The target was the bacterial molybdopterin synthase sulfur carrier subunit: MVNVFLGSNLQRFTHGVEEVEVNASSVKSLIAELDRRYPGIADALDPKFALAINGEVIANPGYEKISDGSEVRFLAPMQGG

The starting antibody Fv, with heavy (HC) and light (LC) chains each numbered sequentially: VH: EVQLQQSGAELVRPGSSVKISCKGSGYTFTDLNMNWVKQRPGQGLEWIGQIMPKEDITNYNGKFKGKATLTADKSSSTAYMQLSSLTSEDSAVYFCASPSEENKDTMHFWGQGTSVTVSS VL: DIVLTQSPASLTVSLGQRATISCRASESVLYNGDNYLHWYQQKPGQPPKLLIYRASNLESGIPARFSGSGSRTDFTLTINPVEADDVATYYCQQVLNYQPTFGGGTKLEIK

A model of the two together, with the target as the first chain:
């Protein structure tokens, strides 16, 4: 189980839910489960997204494995004004 | 008025570590990310990484993973960068920088710079 | 990483003339209608100073003789007219995808 924090660009798919628990062991399977629960959310992540696993931003996250008990944060693509 | 005040110059030996600080004032420290930038003498700017103090999230340039460690102390509004296993290549001026509230993707406010000299 | 190539590496102009500095990105920095490309000025012994944000927006307190243009991969900083206070090195920066990179810099000198 991983604890997932959703950025503001994703919360429109979850109707304001900011945090969920997901049973997943990779970024790929995490996104697939999120999309199953919240149809269309996977498309909002492509082609550009950022995420942090256990407090560190991960380059090229599509291939990353996720340990049980991890914290995953999806970050807004840009931090403009 | 926003100010970023950095710690003073460091003269250190190869193989040691150094920790430099950047104290932010005039804004809510947790609202803005803090960036660190390296500049070797007579050379250009290199982004090292940033810390997002509110979420305690770090983001590194891959070149500096294992070299730089970014932390923040919210209670003192101070960001820190530790450089480890120092070599002459680490001799540089190091800046901290933060965005404006209006344009959070910028580096609008800059510290005065901290000179690190690695000398045998 | 998005590589930024600035040209020229150095530029010498007369007072009152136009200076034009180019920045080319290895990938588009356009996202959701904005180009995430900034311009900075740095004088010796000083930290960088933000001039232009998101390609064409003049930062508060910066003289109107500075302007930025371009889109996607090709960007230009223009200083017109050049004044003595403009002797500095100029850097472009992109901030797309949480991995900022800087251009190599362009040194401006006055003849």
């Amino acid at each position: 189980m991983v604890n997932v924090f959703l950025g503001s660009n994703l919360q429109r798919f979850t109707h304001g839910v900011e945090e969920v628990e997901v049973n997943a062991s990779s970024v790929k399977s995490l996104i697939a489960e999120l999309d199953r629960r919240y149809p269309g959310i996977a498309d909002a992540l492509d082609p550009k997204f950022a995420l942090a696993i256990n407090g560190e931003v991960i380059a090229n996250p599509g291939y990353e494995k996720i340990s049980d008990g991890s914290e995953v944060r999806f970050l807004a693509p840009m931090q403009g004004g | 008025e926003v100010q970023l005040q950095q710690s003073g110059a460091e003269l250190v030996r190869p193989g040691s570590s150094v920790k430099i600080s950047c104290k932010g004032s005039g804004y809510t420290f947790t609202d803005l990310n803090m960036n660190w930038v390296k500049q070797r003498p007579g050379q250009g700017l290199e982004w090292i990484g940033q810390i997002m103090p509110k979420e305690d999230i770090t983001n590194y340039n891959g070149k500096f993973k294992g070299k730089a460690t970014l932390t923040a102390d919210k209670s003192s509004s101070t960001a820190y960068m530790q450089l480890s296993s120092l070599t002459s290549e680490d001799s540089a001026v190091y800046f901290c920088a933060s965005p404006s509230e209006e344009n959070k993707d910028t580096m609008h406010f800059w510290g005065q710079g901290t000179s690190v000299t690695v000398s045998s | 990483d998005i590589v930024l190539t600035q040209s020229p590496a150095s530029l010498t102009v007369s007072l009152g003339q136009r200076a034009t500095i180019s920045c080319r990105a290895s990938e588009s920095v356009l996202y959701n209608g904005d180009n995430y490309l900034h311009w900075y000025q740095q004088k010796p012994g000083q930290p960088p100073k933000l001039l232009i944000y998101r390609a064409s927006n003049l930062e508060s307190g910066i003289p109107a003789r500075f302007s930025g243009s371009g889109s996607r991969t090709d960007f230009t900083l223009t200083i017109n007219p050049v004044e003595a206070d403009d002797v500095a090195t100029y850097y472009c920066q992109q901030v797309l995808n949480y991995q900022p990179t800087f251009g190599g810099g362009t040194k401006l000198e006055i003849k």

Every structure and change in binding described here was predicted, not measured.

LC Y31->E appeared highly beneficial to predicted binding. The tyrosine, in CDR-L1, had rested against target K48, P77 and M78. Glutamate kept the M78 contact and formed a salt bridge with K48, suggesting that a negative charge suited this lysine better than a ring did. This design became the template, the base for further swaps.

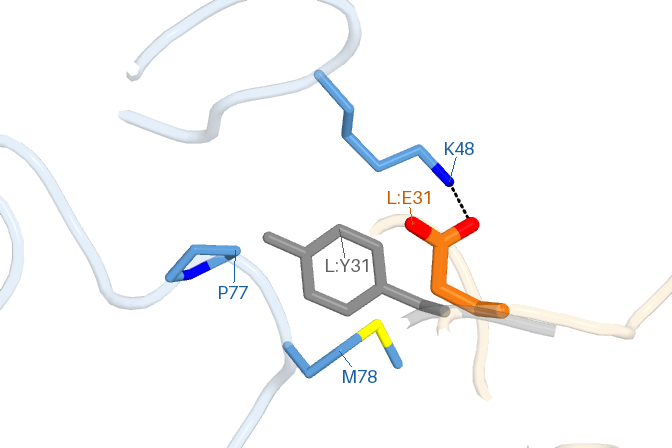
LC Y31->E beside target K48, P77 and M78, with the old side chain gray, the new one orange and the target's residues blue. Here and below, any dashes link polar atoms that lie close in one sampled model; a bond that most other predictions lack is treated as absent in the text.

HC T58->K and HC D105->T on the binder: predicted binding about flat against the template, which stayed as it was. HC 58, in CDR-H2, lost one hydrogen bond to target G55 but kept its backbone pairing with G55 and V57, which needs no particular side chain. HC 105, in CDR-H3, only grazed the target before and after.

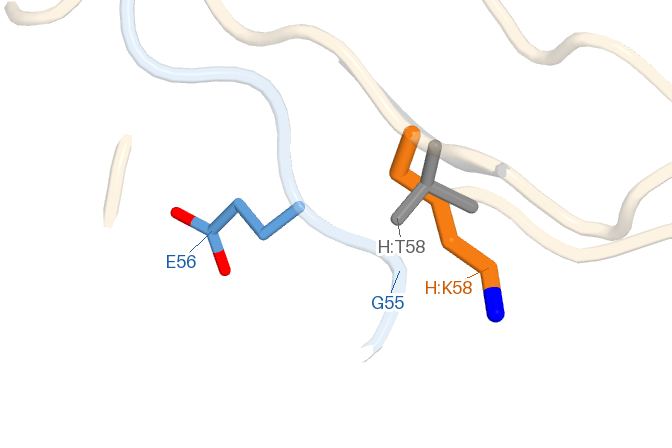
HC T58->K near target G55 and E56.

For binding the target, HC I57->F with HC D105->S made a design predicted to be inferior to the template. Phenylalanine kept the isoleucine's contacts with target A52 and G55 and reached R73, while the serine stayed peripheral. Next door, HC T58 lost a hydrogen bond to target G55. The ring may have disturbed the fit, though neither swap was tested alone.

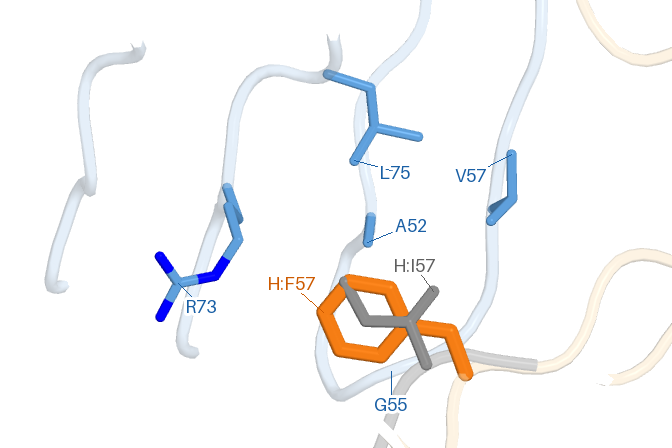
HC I57->F among target A52, G55 and R73.

The computed consequence of HC I57->Y with LC Y98->S was greatly weakened binding, and the complex could not be modelled reliably. LC Y98, in CDR-L3, had lain against target A50, L75 and Q79 and hydrogen-bonded to the A76 backbone. Serine was probably too short to do the same, although the bulkier HC 57 may also have contributed.

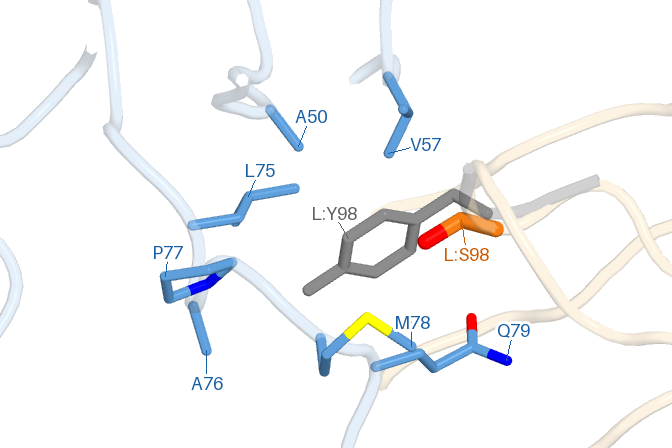
LC Y98->S laid onto the template's pose, with target A50, L75, A76 and Q79.

When HC K104->R and LC Y36->M were introduced, the predicted verdict for binding was improvement, and this design became the template. The binder shifted toward target Q79, which gained backbone hydrogen bonds from HC R104 and E102 and contacts with HC D105 and LC R54, while losing its bond to HC Q50. LC 31, 36 and 96 all let go of target M78. The rearrangement may explain the gain, but neither swap could be credited alone.

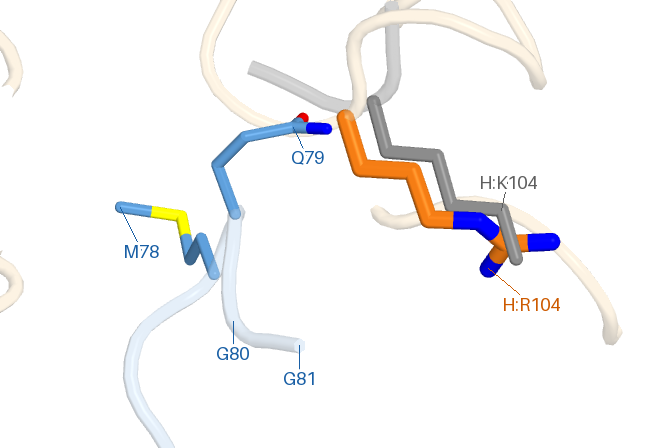
HC K104->R beside target M78, Q79 and G80.

HC I57->S with LC R54->L appeared detrimental to modelled binding. The small serine still reached target G55 but no longer A52, and the leucine, in CDR-L2, lost the arginine's contact with target Q79. The backbone bonds from HC E102 and R104 to that glutamine also went. New contacts from HC E55 to target R73 and L75 apparently did not compensate.

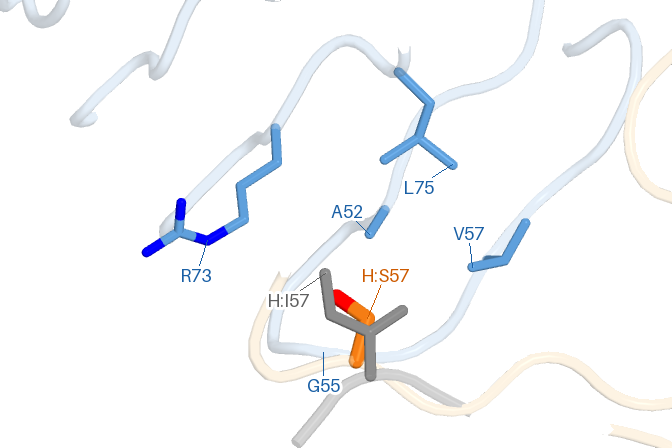
HC I57->S among target A52, G55 and R73.

HC I57->K alone: predicted binding sharply down from the template. No dependable bound structure emerged, so the reason could only be inferred. Isoleucine had covered target A52 and G55, a small uncharged patch that offered lysine no partner, and nearby target R73 could have repelled it.

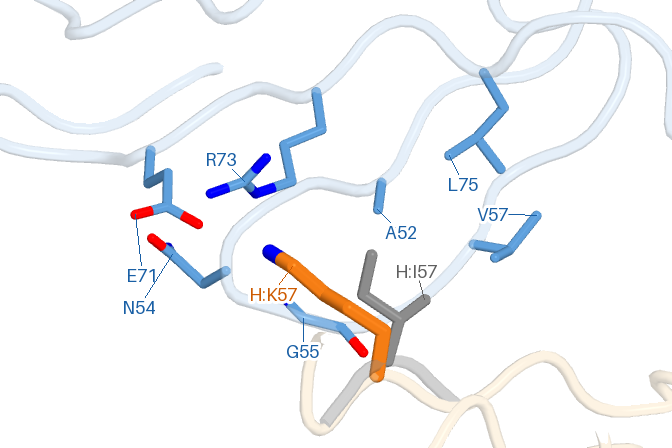
HC I57->K laid onto the template's pose, with target A52, G55 and R73.

In terms of predicted binding, LC E27->K left the design far inferior to the template. This CDR-L1 glutamate had formed a salt bridge with target K48, whereas lysine found no lasting contact. Hydrogen bonds to target F49 and Q79 were lost elsewhere too. Reversing the charge presumably turned an attraction into a repulsion.

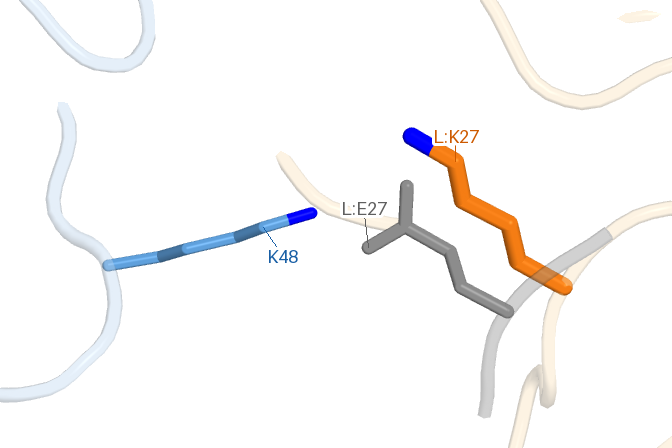
LC E27->K and target K48.

The expected consequence of LC N97->I with LC Y98->F was much weaker binding. The asparagine had leaned on target K48 and F49 and hydrogen-bonded to N60 and the backbones of F49 and A50. Isoleucine kept only the K48 contact. Phenylalanine preserved the tyrosine's packing but, lacking a hydroxyl, lost the bond to target A76. Both swaps removed polar groups that the target's backbone had been using, a likely cost.

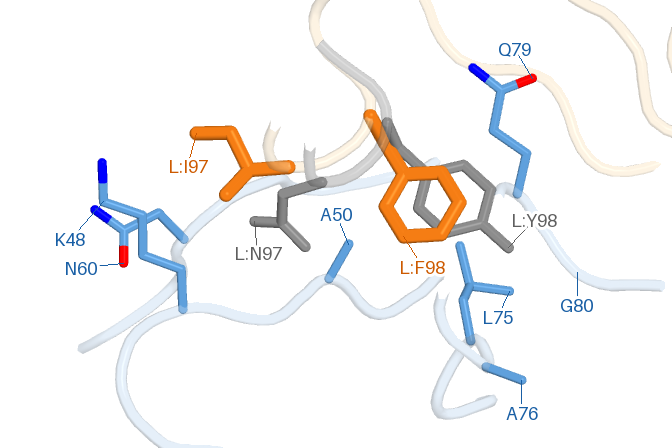
LC N97->I and LC Y98->F with target K48, A50, N60, L75 and A76.

With LC Y98->W introduced, the computed verdict for binding was severe impairment. Tryptophan still covered target A50, L75 and M78, but it too missed the hydrogen bond to the A76 backbone. An aromatic ring alone seemed insufficient here, which pointed to the tyrosine's hydroxyl or its exact shape.

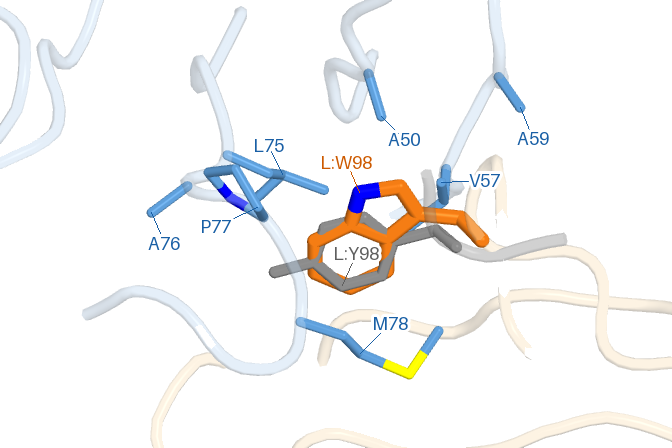
LC Y98->W against target A50, L75, A76 and M78.

LC R54->L by itself appeared highly detrimental to predicted binding. As in the earlier pair, target Q79 lost both this contact and the backbone bonds from HC E102 and R104, so the arginine may have helped hold it in place. The single swap fared worse than that pair, which meant HC I57->S could not be assumed harmful.

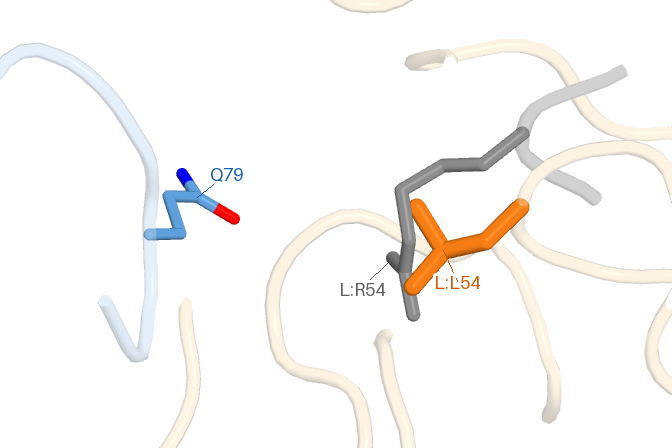
LC R54->L and target Q79.

HC R104->K and LC N97->Q on the binder: computed binding far below the template. The lysine merely brushed the target, and the CDR-H3 backbone bonds to target Q79 disappeared. Glutamine kept the asparagine's amide but lost its hydrogen bonds to target F49, A50 and N60, perhaps because the extra carbon misplaced that group. The two effects could not be separated.

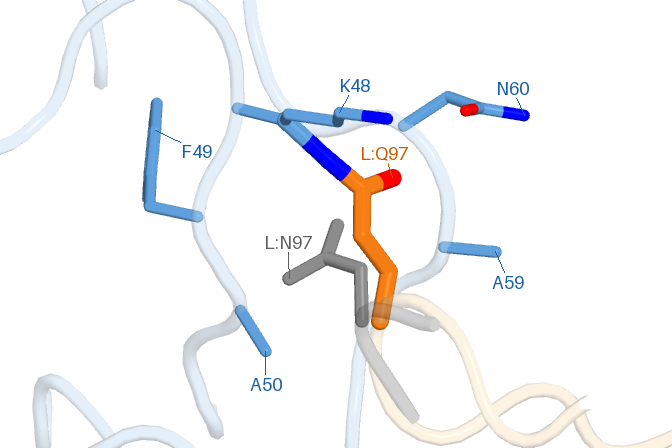
LC N97->Q near target K48, F49, A50 and N60.

As a binder, the design with only LC N97->I was predicted to be inferior to the template. Isoleucine again touched target K48 and made none of the hydrogen bonds to F49, A50 or N60. This isolated the value of the asparagine, and the larger drop with LC Y98->F added suggested that the tyrosine's hydroxyl mattered as well.

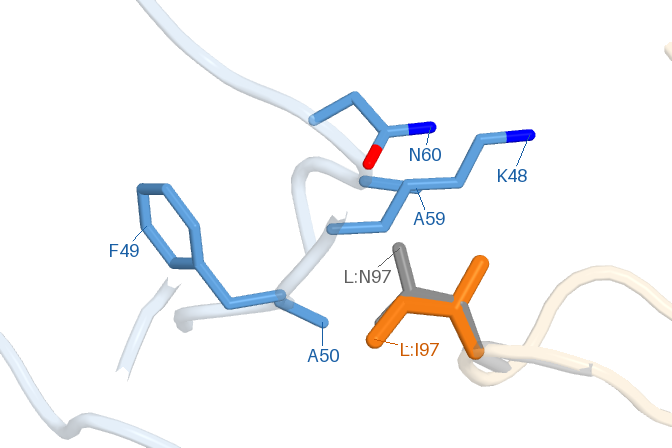
LC N97->I near target K48, F49, A50 and N60.

The modelled consequence of HC D105->E with LC E27->V was greatly weakened binding. The longer acid at HC 105 contacted target M78 in place of Q79, and valine could not keep the salt bridge to target K48. Losing that bridge echoed the earlier charge reversal, though either swap could have contributed.

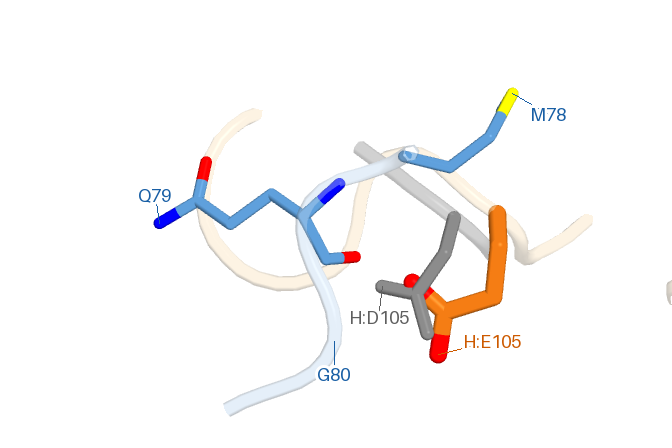
HC D105->E beside target M78, Q79 and G80.

When LC L96->W and LC Q99->V went in, the predicted verdict for binding was heavy impairment. Tryptophan pressed against target K48 and made a backbone hydrogen bond to it, and that lysine's salt bridge passed from LC E27 to LC E31. Meanwhile, valine largely lost touch with target A59, and the CDR-H3 backbone bonds to target Q79 vanished. The local gains apparently came at the expense of the wider fit.

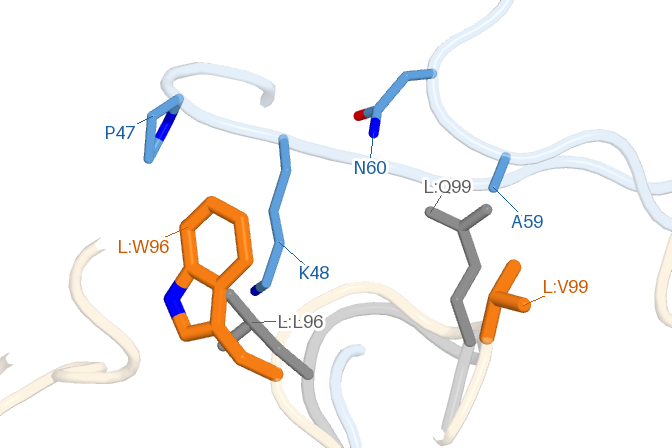
LC L96->W and LC Q99->V with target K48, A59 and N60.

HC R104->K with LC M36->T appeared beneficial to predicted binding, and the design became the template. Lysine gave up the backbone bond to target Q79, threonine sat clear of the target, and LC L96 settled against target K48. These contacts did little to explain the gain, but the outcome suggested that arginine at HC 104 was dispensable.

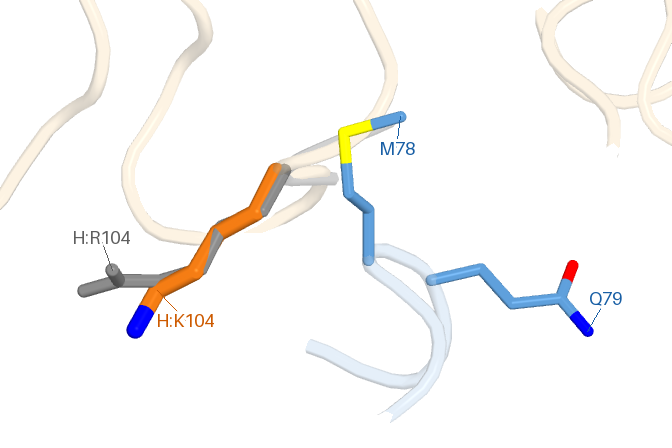
HC R104->K beside target M78 and Q79.

HC T58->I and LC Y98->K on the binder: predicted binding steeply down from the template, with no trustworthy model of the complex. Lysine was probably a poor substitute for a ring lying on nonpolar target A50, L75 and M78. Isoleucine also removed the hydroxyl of HC T58 beside target G55, so the cost may have been shared.

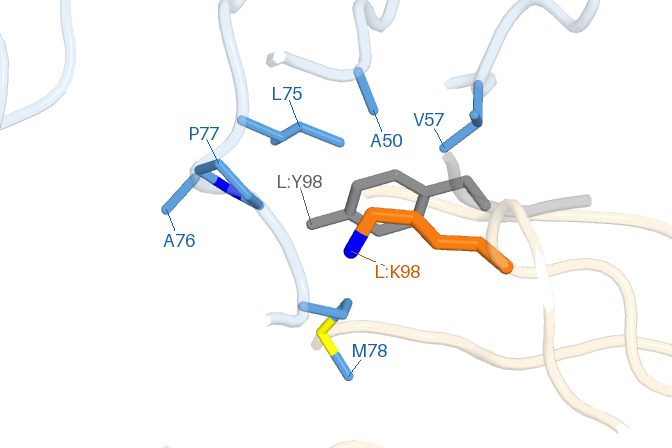
LC Y98->K laid onto the template's pose, with target A50, L75, A76 and M78.

The best design overall was the template made by HC R104->K and LC M36->T: VH: EVQLQQSGAELVRPGSSVKISCKGSGYTFTDLNMNWVKQRPGQGLEWIGQIMPKEDITNYNGKFKGKATLTADKSSSTAYMQLSSLTSEDSAVYFCASPSEENKDTMHFWGQGTSVTVSS VL: DIVLTQSPASLTVSLGQRATISCRASESVLENGDNTLHWYQQKPGQPPKLLIYRASNLESGIPARFSGSGSRTDFTLTINPVEADDVATYYCQQVLNYQPTFGGGTKLEIK

With HC 104 back to lysine, it differed from the start only by LC Y31->E and LC Y36->T, and it was predicted to bind far better, in a confidently modelled complex. Neither new residue was among its main contacts, so their benefit may have been indirect.

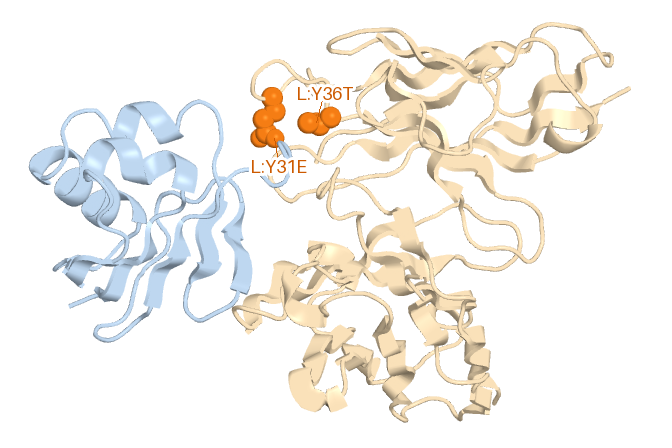
The final complex, with the target pale blue, the binder pale orange and side chains that differ from the start as orange spheres.

The predictions favored a binder that engaged this target's exposed backbone with two loops. In CDR-L3, that meant a short amide at LC N97 for target F49, A50 and N60, and a tyrosine at LC 98 to cover target A50, L75 and M78 while bonding to A76. In CDR-H2, it meant HC T58 pairing with the backbone of target G55 and V57, with nonpolar HC I57 over target A52. Complementary charges completed the interface: an acidic CDR-L1, with LC E27 facing target K48, and HC K65 facing target E56. Near target Q79, the predictions favored keeping LC R54, while HC 104 could be lysine or arginine. They disfavored lysine at HC 57 or LC 27, leucine at LC 54, and every design that replaced LC N97 or Y98, even with a close chemical relative.